Mutating a nanobody against a U-box domain

The starting design was a nanobody set against a U-box domain-containing protein from Emiliania huxleyi, with all three CDRs and part of its framework touching a site made mostly of loops. Structures and changes in binding were all predicted by computation, and none was checked by measurement.

Target: ERPTEHICPISLQRMIEPVIAADGRTYERTAIQEWFFRGRLDSPCTREQMPHRELVPNHALRVLIRDWAQ

Starting nanobody: QVQLVETGGGLVQAGGSLRLSCAASGSTFSLLSMGWFRQAPGKEREFVATITAILGMKYYADSVKGRFTISRDNGKNMVYLQMHSLKPEDTAIYYCAASLPSRGSRLGYEIYWGQGTQVTVSS

Structure prediction before any mutation:
């Protein structure tokens, strides 16, 4: 069974472009970008304000997700 | 901790319509997203659709876009999947899923699953 960490908590989809937000958590890039676009800067998970909107690619997780064998 | 109960499954002719419902109960205050997955015999469970609790952001699998619509009833912790133009390939057990924040987990969230409801589309 696919690990829960491969699934975005916002979109519930397997992540294609996992990115790390300022809350230290990983989301699908387009899902967290839409969250910011709609005016939210709080963490989707903790509801605490994030200090910035910068997103950093999670390259290690992207590889793990891509290479997951059933 | 939440419990999810799906209803509305059944047998329907190809081209027909069906509406699934999912009720969430328990500690639902912090729900982040609710959605639907499906699993046909011998296949992996696959994503169908999601709606977020706060902003109502919606996501659909490519295979159902234009045919399925996800919606929610804000006051009742209910999520619906309206299915139109059903095809035999849509036959599966449909599972409701929800993501919730979890302070005790390494990921910061958990995903909860319902027991499923059978949808059968006859040709």
């Amino acid at each position: 069974e696919r690990p829960t960490e491969h699934i975005c908590p916002i979109s519930l989809q397997r992540m294609i472009e996992p990115v790390i937000a300022a809350d230290g958590r990983t989301y699908e890039r387009t899902a967290i970008q839409e969250w910011f676009f709609r005016g939210r800067l709080d963490s989707p998970c903790t509801r605490e304000q994030m200090p910035h909107r910068e997103l950093v690619p999670n390259h290690a997780l992207r590889v793990l997700i891509r290479d997951w064998a059933q | 901790q939440v419990q999810l109960v799906e209803t509305g499954g059944g047998l329907v002719q190809a081209g027909g319509s069906l509406r699934l419902s999912c009720a969430a109960s328990g500690s639902t205050f912090s729900l982040l997203s609710m959605g639907w997955f499906r699993q046909a015999p011998g296949k992996e469970r696959e994503f169908v659709a999601t709606i977020t609790a706060i902003l109502g952001m919606k996501y659909y699998a490519d295979s159902v876009k234009g045919r399925f619509t996800i919606s929610r009833d804000n006051g009742k912790n209910m999520v619906y999947l309206q299915m139109h133009s059903l095809k035999p390939e849509d036959t599966a057990i449909y599972y409701c899923a929800a993501s919730l924040p979890s302070r005790g987990s390494r990921l910061g969230y958990e995903i909860y699953w319902g027991q499923g409801t059978q949808v059968t589309v006859s040709s």

Numbering runs sequentially along each chain, not by an antibody scheme. Binder Leu32, Ser33, Thr50 and Ser99 gathered around the target loop from Pro9 to Leu12, and framework Phe37 and Phe47 met target Leu12. The tip of CDR2 lay against target Trp35, Arg38 and Arg40, while CDR3 covered target Thr4, Glu5 and Ile7. Each trial mutated the best nanobody so far, called the reference.

Trial 1 changed framework alanine 97 to methionine and, in CDR3, leucine 107 to glycine and glycine 108 to aspartate. Leu107 had rested on target Thr4 and Glu5, while Ala97 grazed target Leu12 and Gly108 grazed target Arg25 and Cys45. The set was predicted to be severely damaging. No reliable pose emerged, so the cause remained unclear.

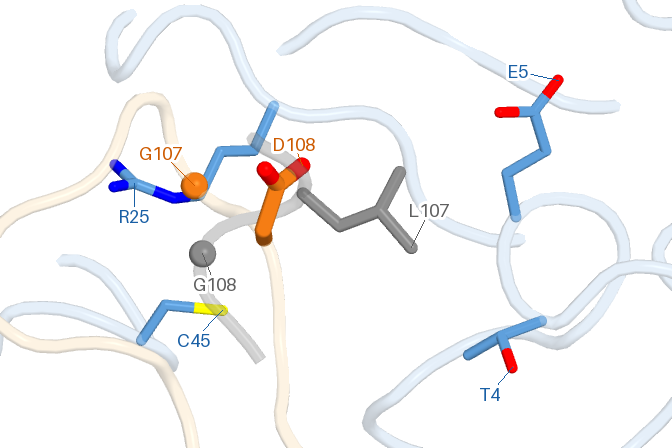
Leucine 107 to glycine and glycine 108 to aspartate are overlaid on the reference pose near target Thr4, Glu5, Arg25 and Cys45, with old side chains gray, new ones orange and target residues blue. In every panel, a dashed line is a polar contact in that particular model; the text counts only contacts that most of the models share.

Trial 2 combined glycine 35 to serine (CDR1), threonine 52 to valine (CDR2) and glycine 108 to isoleucine. Thr52 had touched target Ile10, and the glycines had only marginal contacts. The modelled interaction got weaker. Ser35 reached target Leu12 and Val52 kept Ile10, but binder Thr50 lost Leu12 and binder Arg106 lost its salt bridge to target Glu5. Filling the glycine positions may have displaced neighbors.

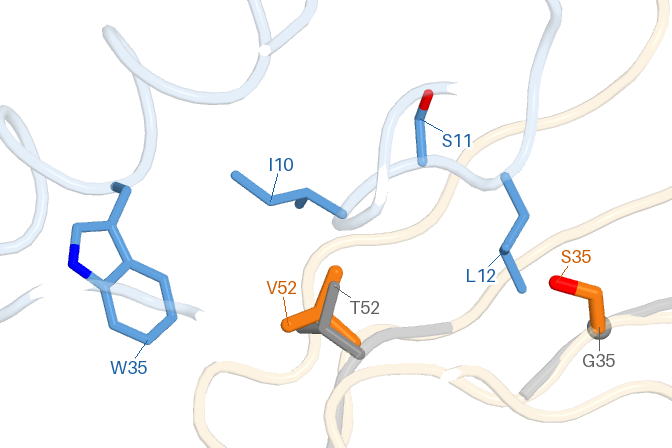
Threonine 52 to valine and glycine 35 to serine, with target Ile10, Ser11, Leu12 and Trp35.

Trial 3 took leucine 32 to phenylalanine (CDR1) and tyrosine 109 to glycine (CDR3). Leu32 had contacted target Pro9, Ile10 and Pro44. Tyr109 had lain against target Thr4 and Pro9 and hydrogen-bonded to the backbone of Thr4 and Ile7. By the score, the variant was far inferior. Phe32 traded Pro9 for target Trp35, and Gly109 merely brushed Thr4. Uncovering Pro9 from both positions was a plausible cause.

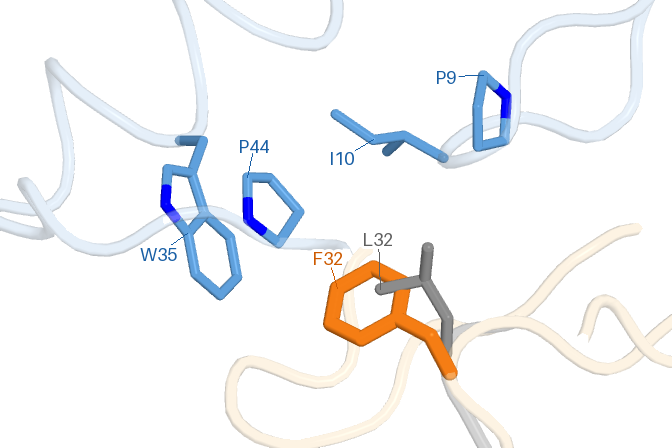
Leucine 32 to phenylalanine, with target Pro9, Ile10, Trp35 and Pro44.

Trial 4 mutated methionine 34 to threonine in CDR1, where the old residue had only skimmed target Leu12. This was predicted to be advantageous and became the reference. Thr34 touched Leu12 just as lightly, so the contacts did not explain the gain.

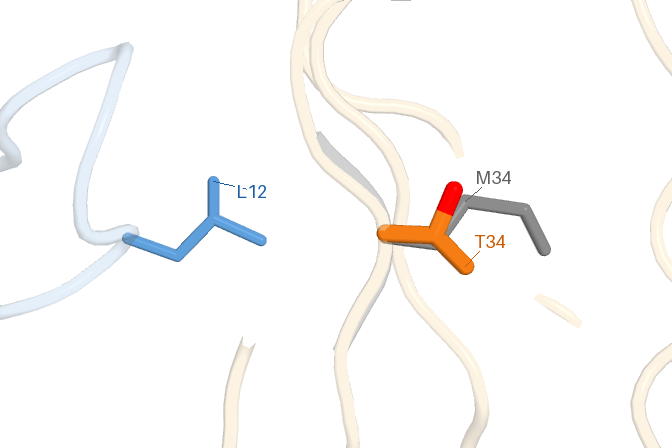
Methionine 34 to threonine, beside target Leu12.

Trial 5 paired methionine 57 to leucine (CDR2) with tyrosine 109 to leucine. Met57 had leaned on target Glu34 and Trp35, and Tyr109 sat as before. The pair was computed to be strongly unfavorable. Leu57 exchanged Trp35 for target Arg38, and Leu109 still reached Pro9. However, binder Leu32 left target Ile10 and Pro44, and binder Ser33 lost its hydrogen bond to the Pro9 backbone, suggesting that CDR1 had been unseated.

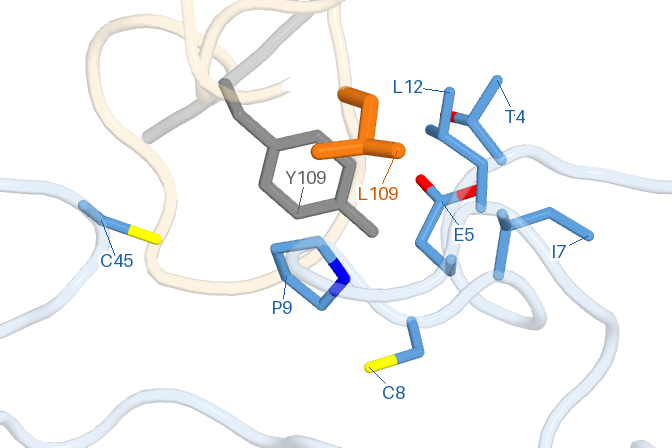
Tyrosine 109 to leucine, with target Thr4, Ile7, Pro9 and their neighbors.

Trial 6 changed tyrosine 109 to phenylalanine, removing the hydroxyl from a residue bonded to the target backbone at Thr4 and Ile7. The mutation was predicted to be tolerated, and the reference stayed. Phe109 lost those bonds but still covered Thr4 and Pro9, so the ring seemed to matter more than the hydroxyl.

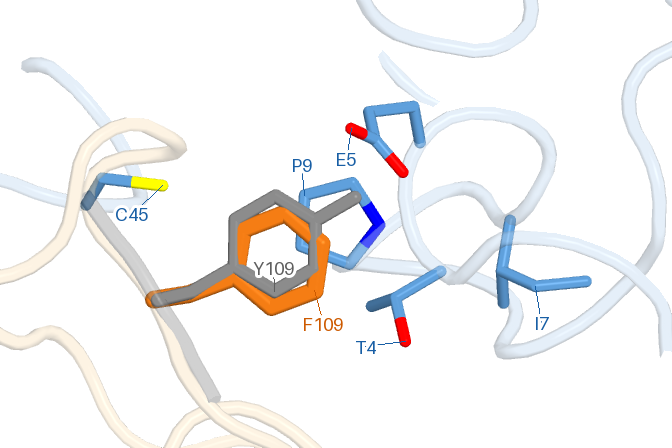
Tyrosine 109 to phenylalanine, with target Thr4, Ile7 and Pro9.

Trial 7 mutated serine 33 to alanine in CDR1. Ser33 had hydrogen-bonded to the backbone of target Pro9 and Ile10 and touched Leu12. The modelled interaction weakened. Ala33 kept only Leu12, and binder Leu32 slipped from Pro9 and Ile10. The serine hydroxyl probably anchored CDR1 by satisfying backbone groups that binding shields from water.

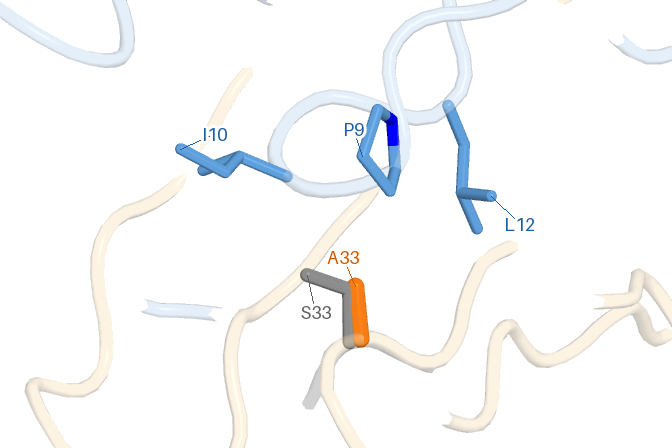
Serine 33 to alanine, with target Pro9, Ile10 and Leu12.

Trial 8 made leucine 31 to valine (CDR1) and arginine 106 to isoleucine (CDR3). Leu31 had grazed target Arg47, and Arg106 had formed the salt bridge with target Glu5. The score rated the pair about equal to the reference, which was kept. Val31 still grazed Arg47, and Ile106 only brushed target Arg25. The bridge apparently added little, as is common for charge pairs exposed to water.

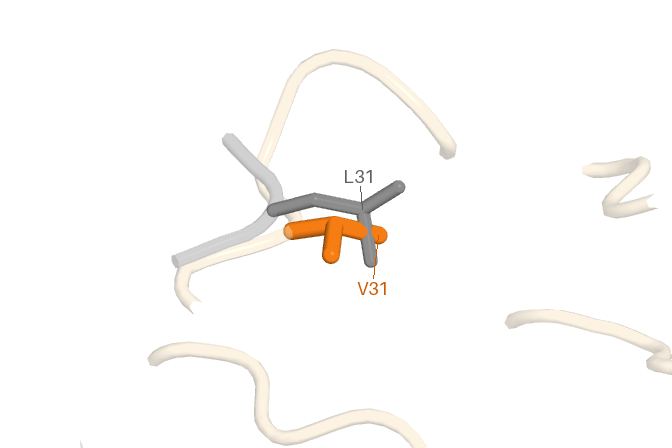
Leucine 31 to valine, with no target residue near enough to be drawn.

Trial 9 changed tyrosine 59 to leucine in CDR2, where the ring had rested against target Ser11. This was computed to be unfavorable. Leu59 kept that contact, but binder Phe47 lost target Leu12 and binder Thr50 no longer pressed against Ser11. A flat ring may have supported these neighbors better than a branched chain could.

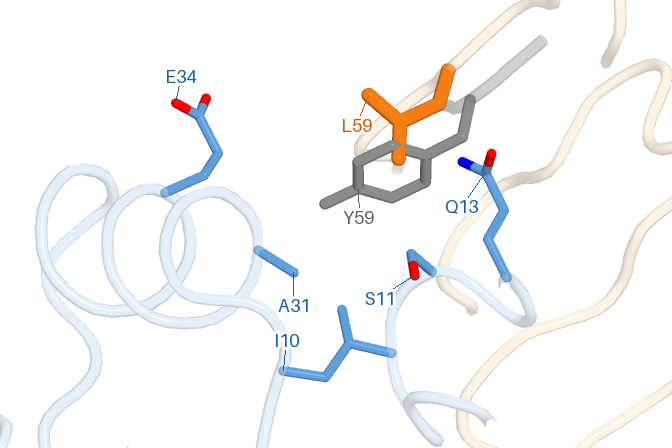
Tyrosine 59 to leucine, with target Ile10, Ser11, Gln13, Ala31 and Glu34.

Trial 10 took the same Ser11 contact, tyrosine 59, to phenylalanine. The modelled interaction was essentially unchanged, and the reference stood. Phe59 touched target Ile10 and Ala31 as well as Ser11. Together with the leucine result, this pointed to a need for an aromatic ring, with the hydroxyl optional.

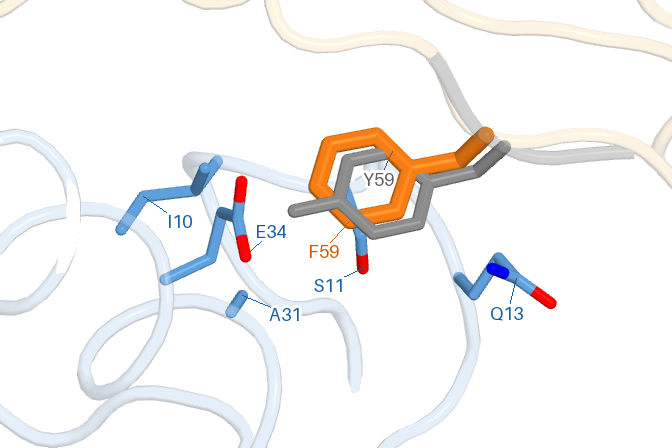
Tyrosine 59 to phenylalanine, with target Ile10, Ser11 and Ala31.

Trial 11 combined phenylalanine 29 to serine and leucine 32 to isoleucine in CDR1. Phe29 had no lasting target contact, while Leu32 lay among target Pro9, Ile10, Trp35 and Pro44. Superior by the score, this variant became the reference. Ile32 settled against Pro9, Pro44 and Cys45, Ser29 grazed target Arg47, and the backbone of binder Leu31 hydrogen-bonded to Arg47. CDR1 may have fitted this target loop better, though neither mutation could be credited alone.

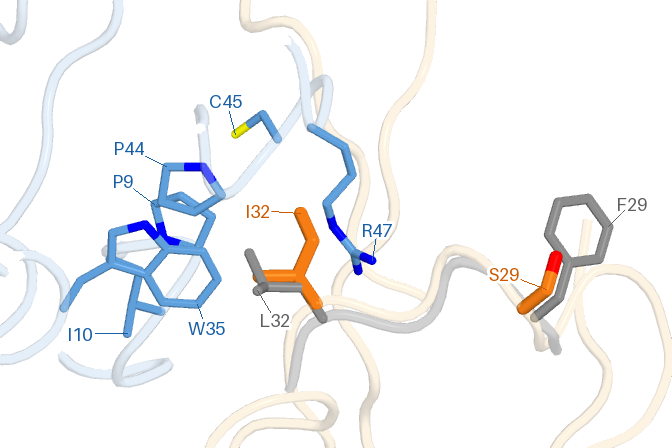
Leucine 32 to isoleucine and phenylalanine 29 to serine, with target Pro9, Pro44, Cys45 and Arg47.

Trial 12 applied tyrosine 109 to phenylalanine to the new reference, in which the tyrosine still bonded to target Thr4 and Ile7. It was computed to be neutral and was not kept. Phe109 covered target Thr4, Pro9 and Cys45, while binder Ile111 lost target Leu12. The hydroxyl again looked dispensable.

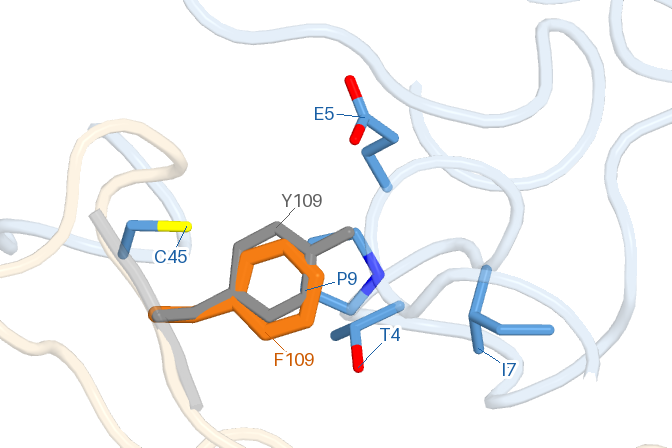
Tyrosine 109 to phenylalanine, with target Thr4, Pro9 and Cys45.

Trial 13 mutated serine 30 to asparagine in CDR1, a position in faint contact with target Arg47. It was predicted to be tolerated, leaving the reference in place. Asn30 was equally peripheral, which probably explained the indifference.

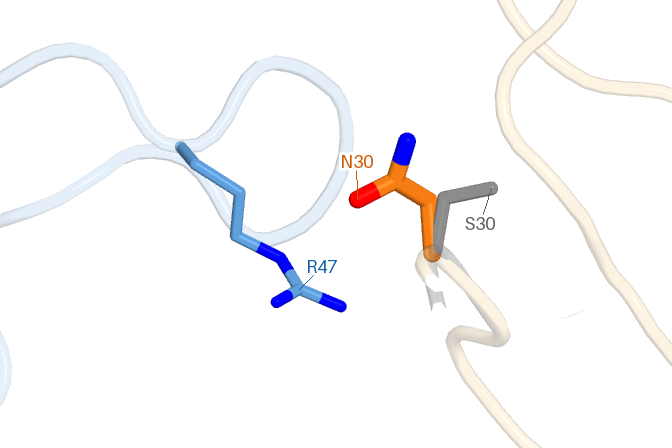
Serine 30 to asparagine, near target Arg47.

Trial 14 brought together leucine 31 to isoleucine, proline 101 to arginine (CDR3) and tyrosine 109 to phenylalanine. The Leu31 backbone had bonded to target Arg47, Pro101 had touched target Cys45, and Tyr109 had held its usual place. The modelled interaction got stronger, and all three were carried forward. Ile31 made no persistent contact, and Phe109 stayed on Thr4 and Pro9. Arg101 stretched along target Pro44, Cys45 and Arg47, where its long chain may have offset repulsion from the like-charged Arg47. Since Phe109 alone had been neutral, the gain probably involved position 31, position 101 or both.

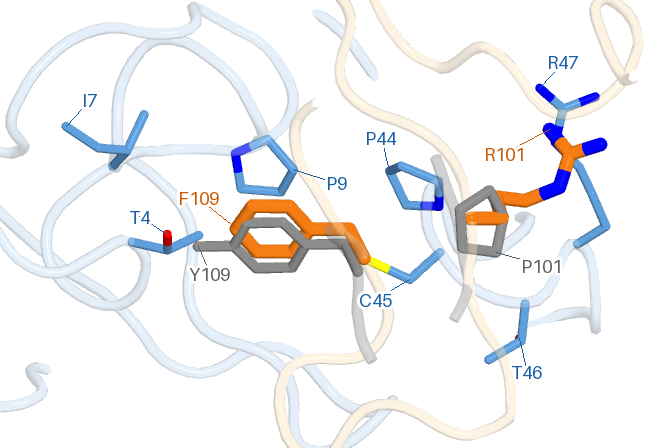
Tyrosine 109 to phenylalanine and proline 101 to arginine, with target Thr4, Pro9, Pro44, Cys45 and Arg47.

Trial 15 changed leucine 107, which lay over target Thr4 and Glu5, to threonine. The score showed no real difference, so the leucine stayed. Thr107 kept only Glu5, suggesting that this edge did not need a large hydrophobic residue.

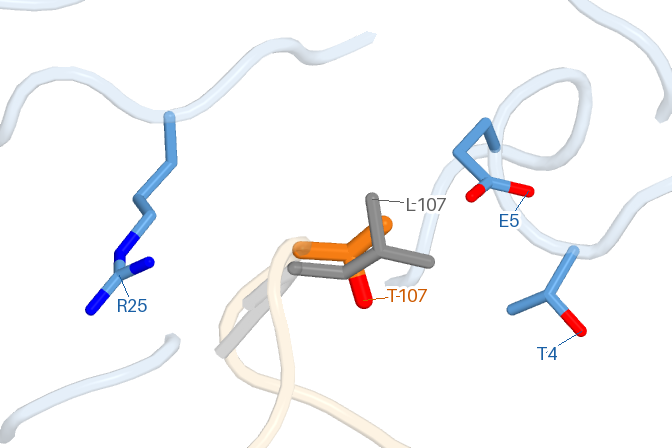
Leucine 107 to threonine, with target Thr4, Glu5 and Arg25.

Trial 16 made threonine 52 to valine and, in CDR3, serine 99 to histidine and arginine 103 to asparagine. Ser99 had touched target Pro9 and bonded to its backbone, Thr52 now only grazed target Ile10, and Arg103 had no stable contact. The combination was computed to be highly unfavorable. Val52 moved onto Ile10, and Asn103 skimmed target Cys45 and Thr46. His99 kept the bond and added target Leu12, but binder Ile32 and Ser33 both lost Pro9. The bulkier histidine may have crowded them out, although it was not tested alone.

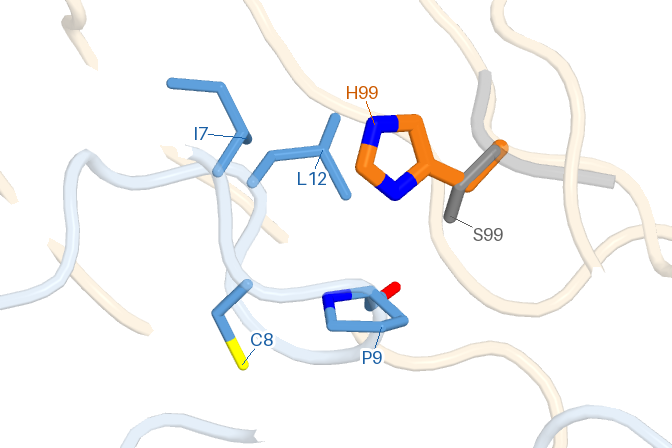
Serine 99 to histidine, with target Ile7, Cys8, Pro9 and Leu12.

Trial 17 returned phenylalanine 109, resting on target Thr4 and Pro9, to tyrosine. The reversal was predicted to be tolerated without gain, and Phe109 remained. The bonds to the Thr4 and Ile7 backbone came back, perhaps only repaying the cost of taking the hydroxyl out of water.

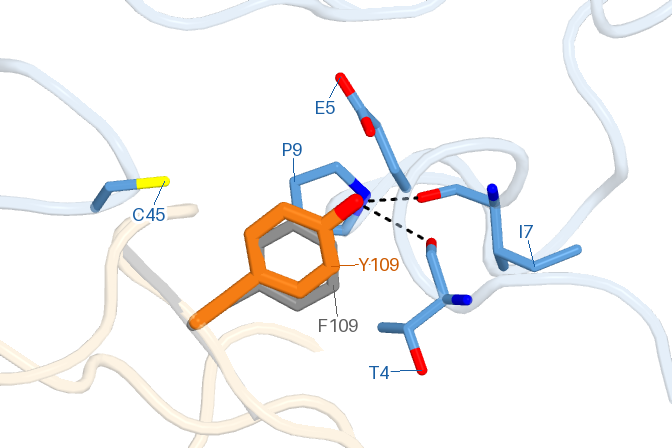
Phenylalanine 109 to tyrosine, with target Thr4, Ile7 and Pro9.

Trial 18 changed serine 33 to histidine and leucine 55 to histidine (CDR2). Ser33 had bonded to target Pro9 and Ile10. Leu55 had nestled among target Trp35, Arg38 and Arg40, its backbone bonded to Arg38. The modelled interaction became much weaker, and no dependable pose was found. Excess bulk at 33 or a polar ring at 55 might have been responsible.

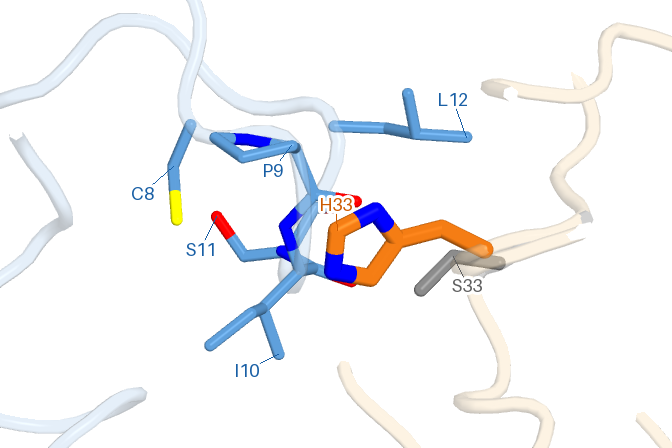
Serine 33 to histidine, overlaid on the reference pose, with target Cys8 through Leu12.

Trial 19 combined serine 33 to threonine, threonine 34 to arginine and phenylalanine 109 to leucine. Ser33 had held the same target backbone, Thr34 had skimmed target Leu12, and Phe109 had covered target Thr4 and Pro9. The set was predicted to be very damaging. Thr33 bonded only to Ile10, Arg34 found no lasting partner, and Leu109 kept only Pro9. Binder Ile32 lost target Pro9 and Pro44, and binder Phe37 lost Leu12, suggesting a loosened center that could not be traced to one mutation.

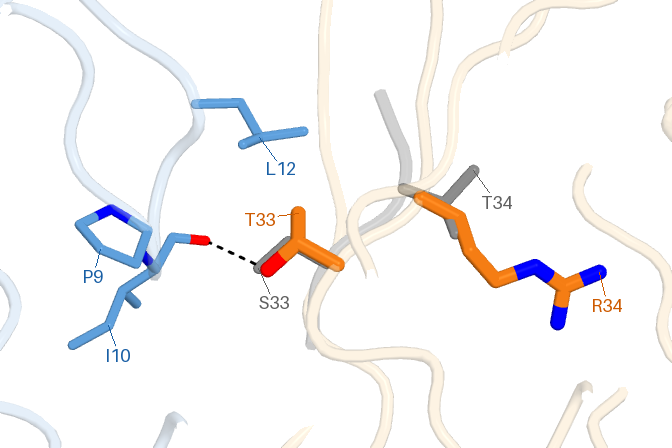
Serine 33 to threonine and threonine 34 to arginine, with target Pro9, Ile10 and Leu12.

The best design was the one from trial 14, far superior to the start by the score and with a confidently modelled interface. Its mutated positions were Ser29, Ile31, Ile32, Thr34, Arg101 and Phe109.

Final nanobody: QVQLVETGGGLVQAGGSLRLSCAASGSTSSIISTGWFRQAPGKEREFVATITAILGMKYYADSVKGRFTISRDNGKNMVYLQMHSLKPEDTAIYYCAASLRSRGSRLGFEIYWGQGTQVTVSS

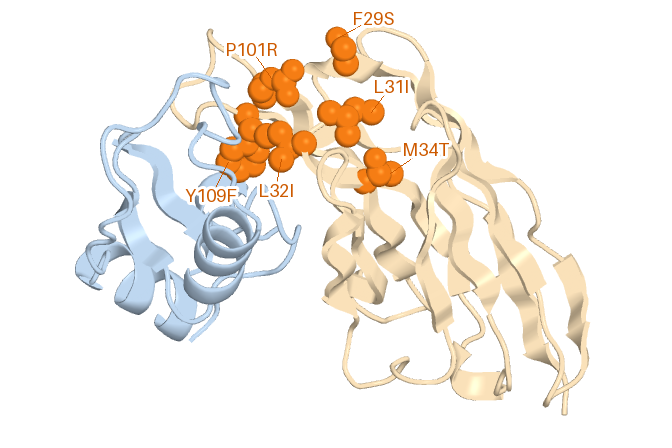
The final complex, with the target pale blue, the binder pale orange and side chains that differ from the start as orange spheres.

For this target, the predictions favored a close fit around the loop from Pro9 to Leu12. Its backbone was held by small hydroxyl residues at binder 33, 50 and 99, with the best evidence for Ser33. Aromatic rings were preferred at binder 59, against target Ser11, and apparently at 109, over target Thr4 and Pro9; tyrosine and phenylalanine served equally. Binder Ile32 and Arg101 covered target Pro44 and Cys45, though each arrived with other mutations, and threonine was favored over methionine at binder 34. Hydrophobic Ile54, Leu55 and Met57 of the binder covered the target patch from Glu34 to Arg40, and binder Phe37 met target Leu12, but none was tested singly. Binder positions 30, 106 and 107 looked permissive. The predictions argued against removing the hydroxyl at 33 or the ring at 59 and, less certainly, against adding bulk at 33 or 99 or losing the ring at 109.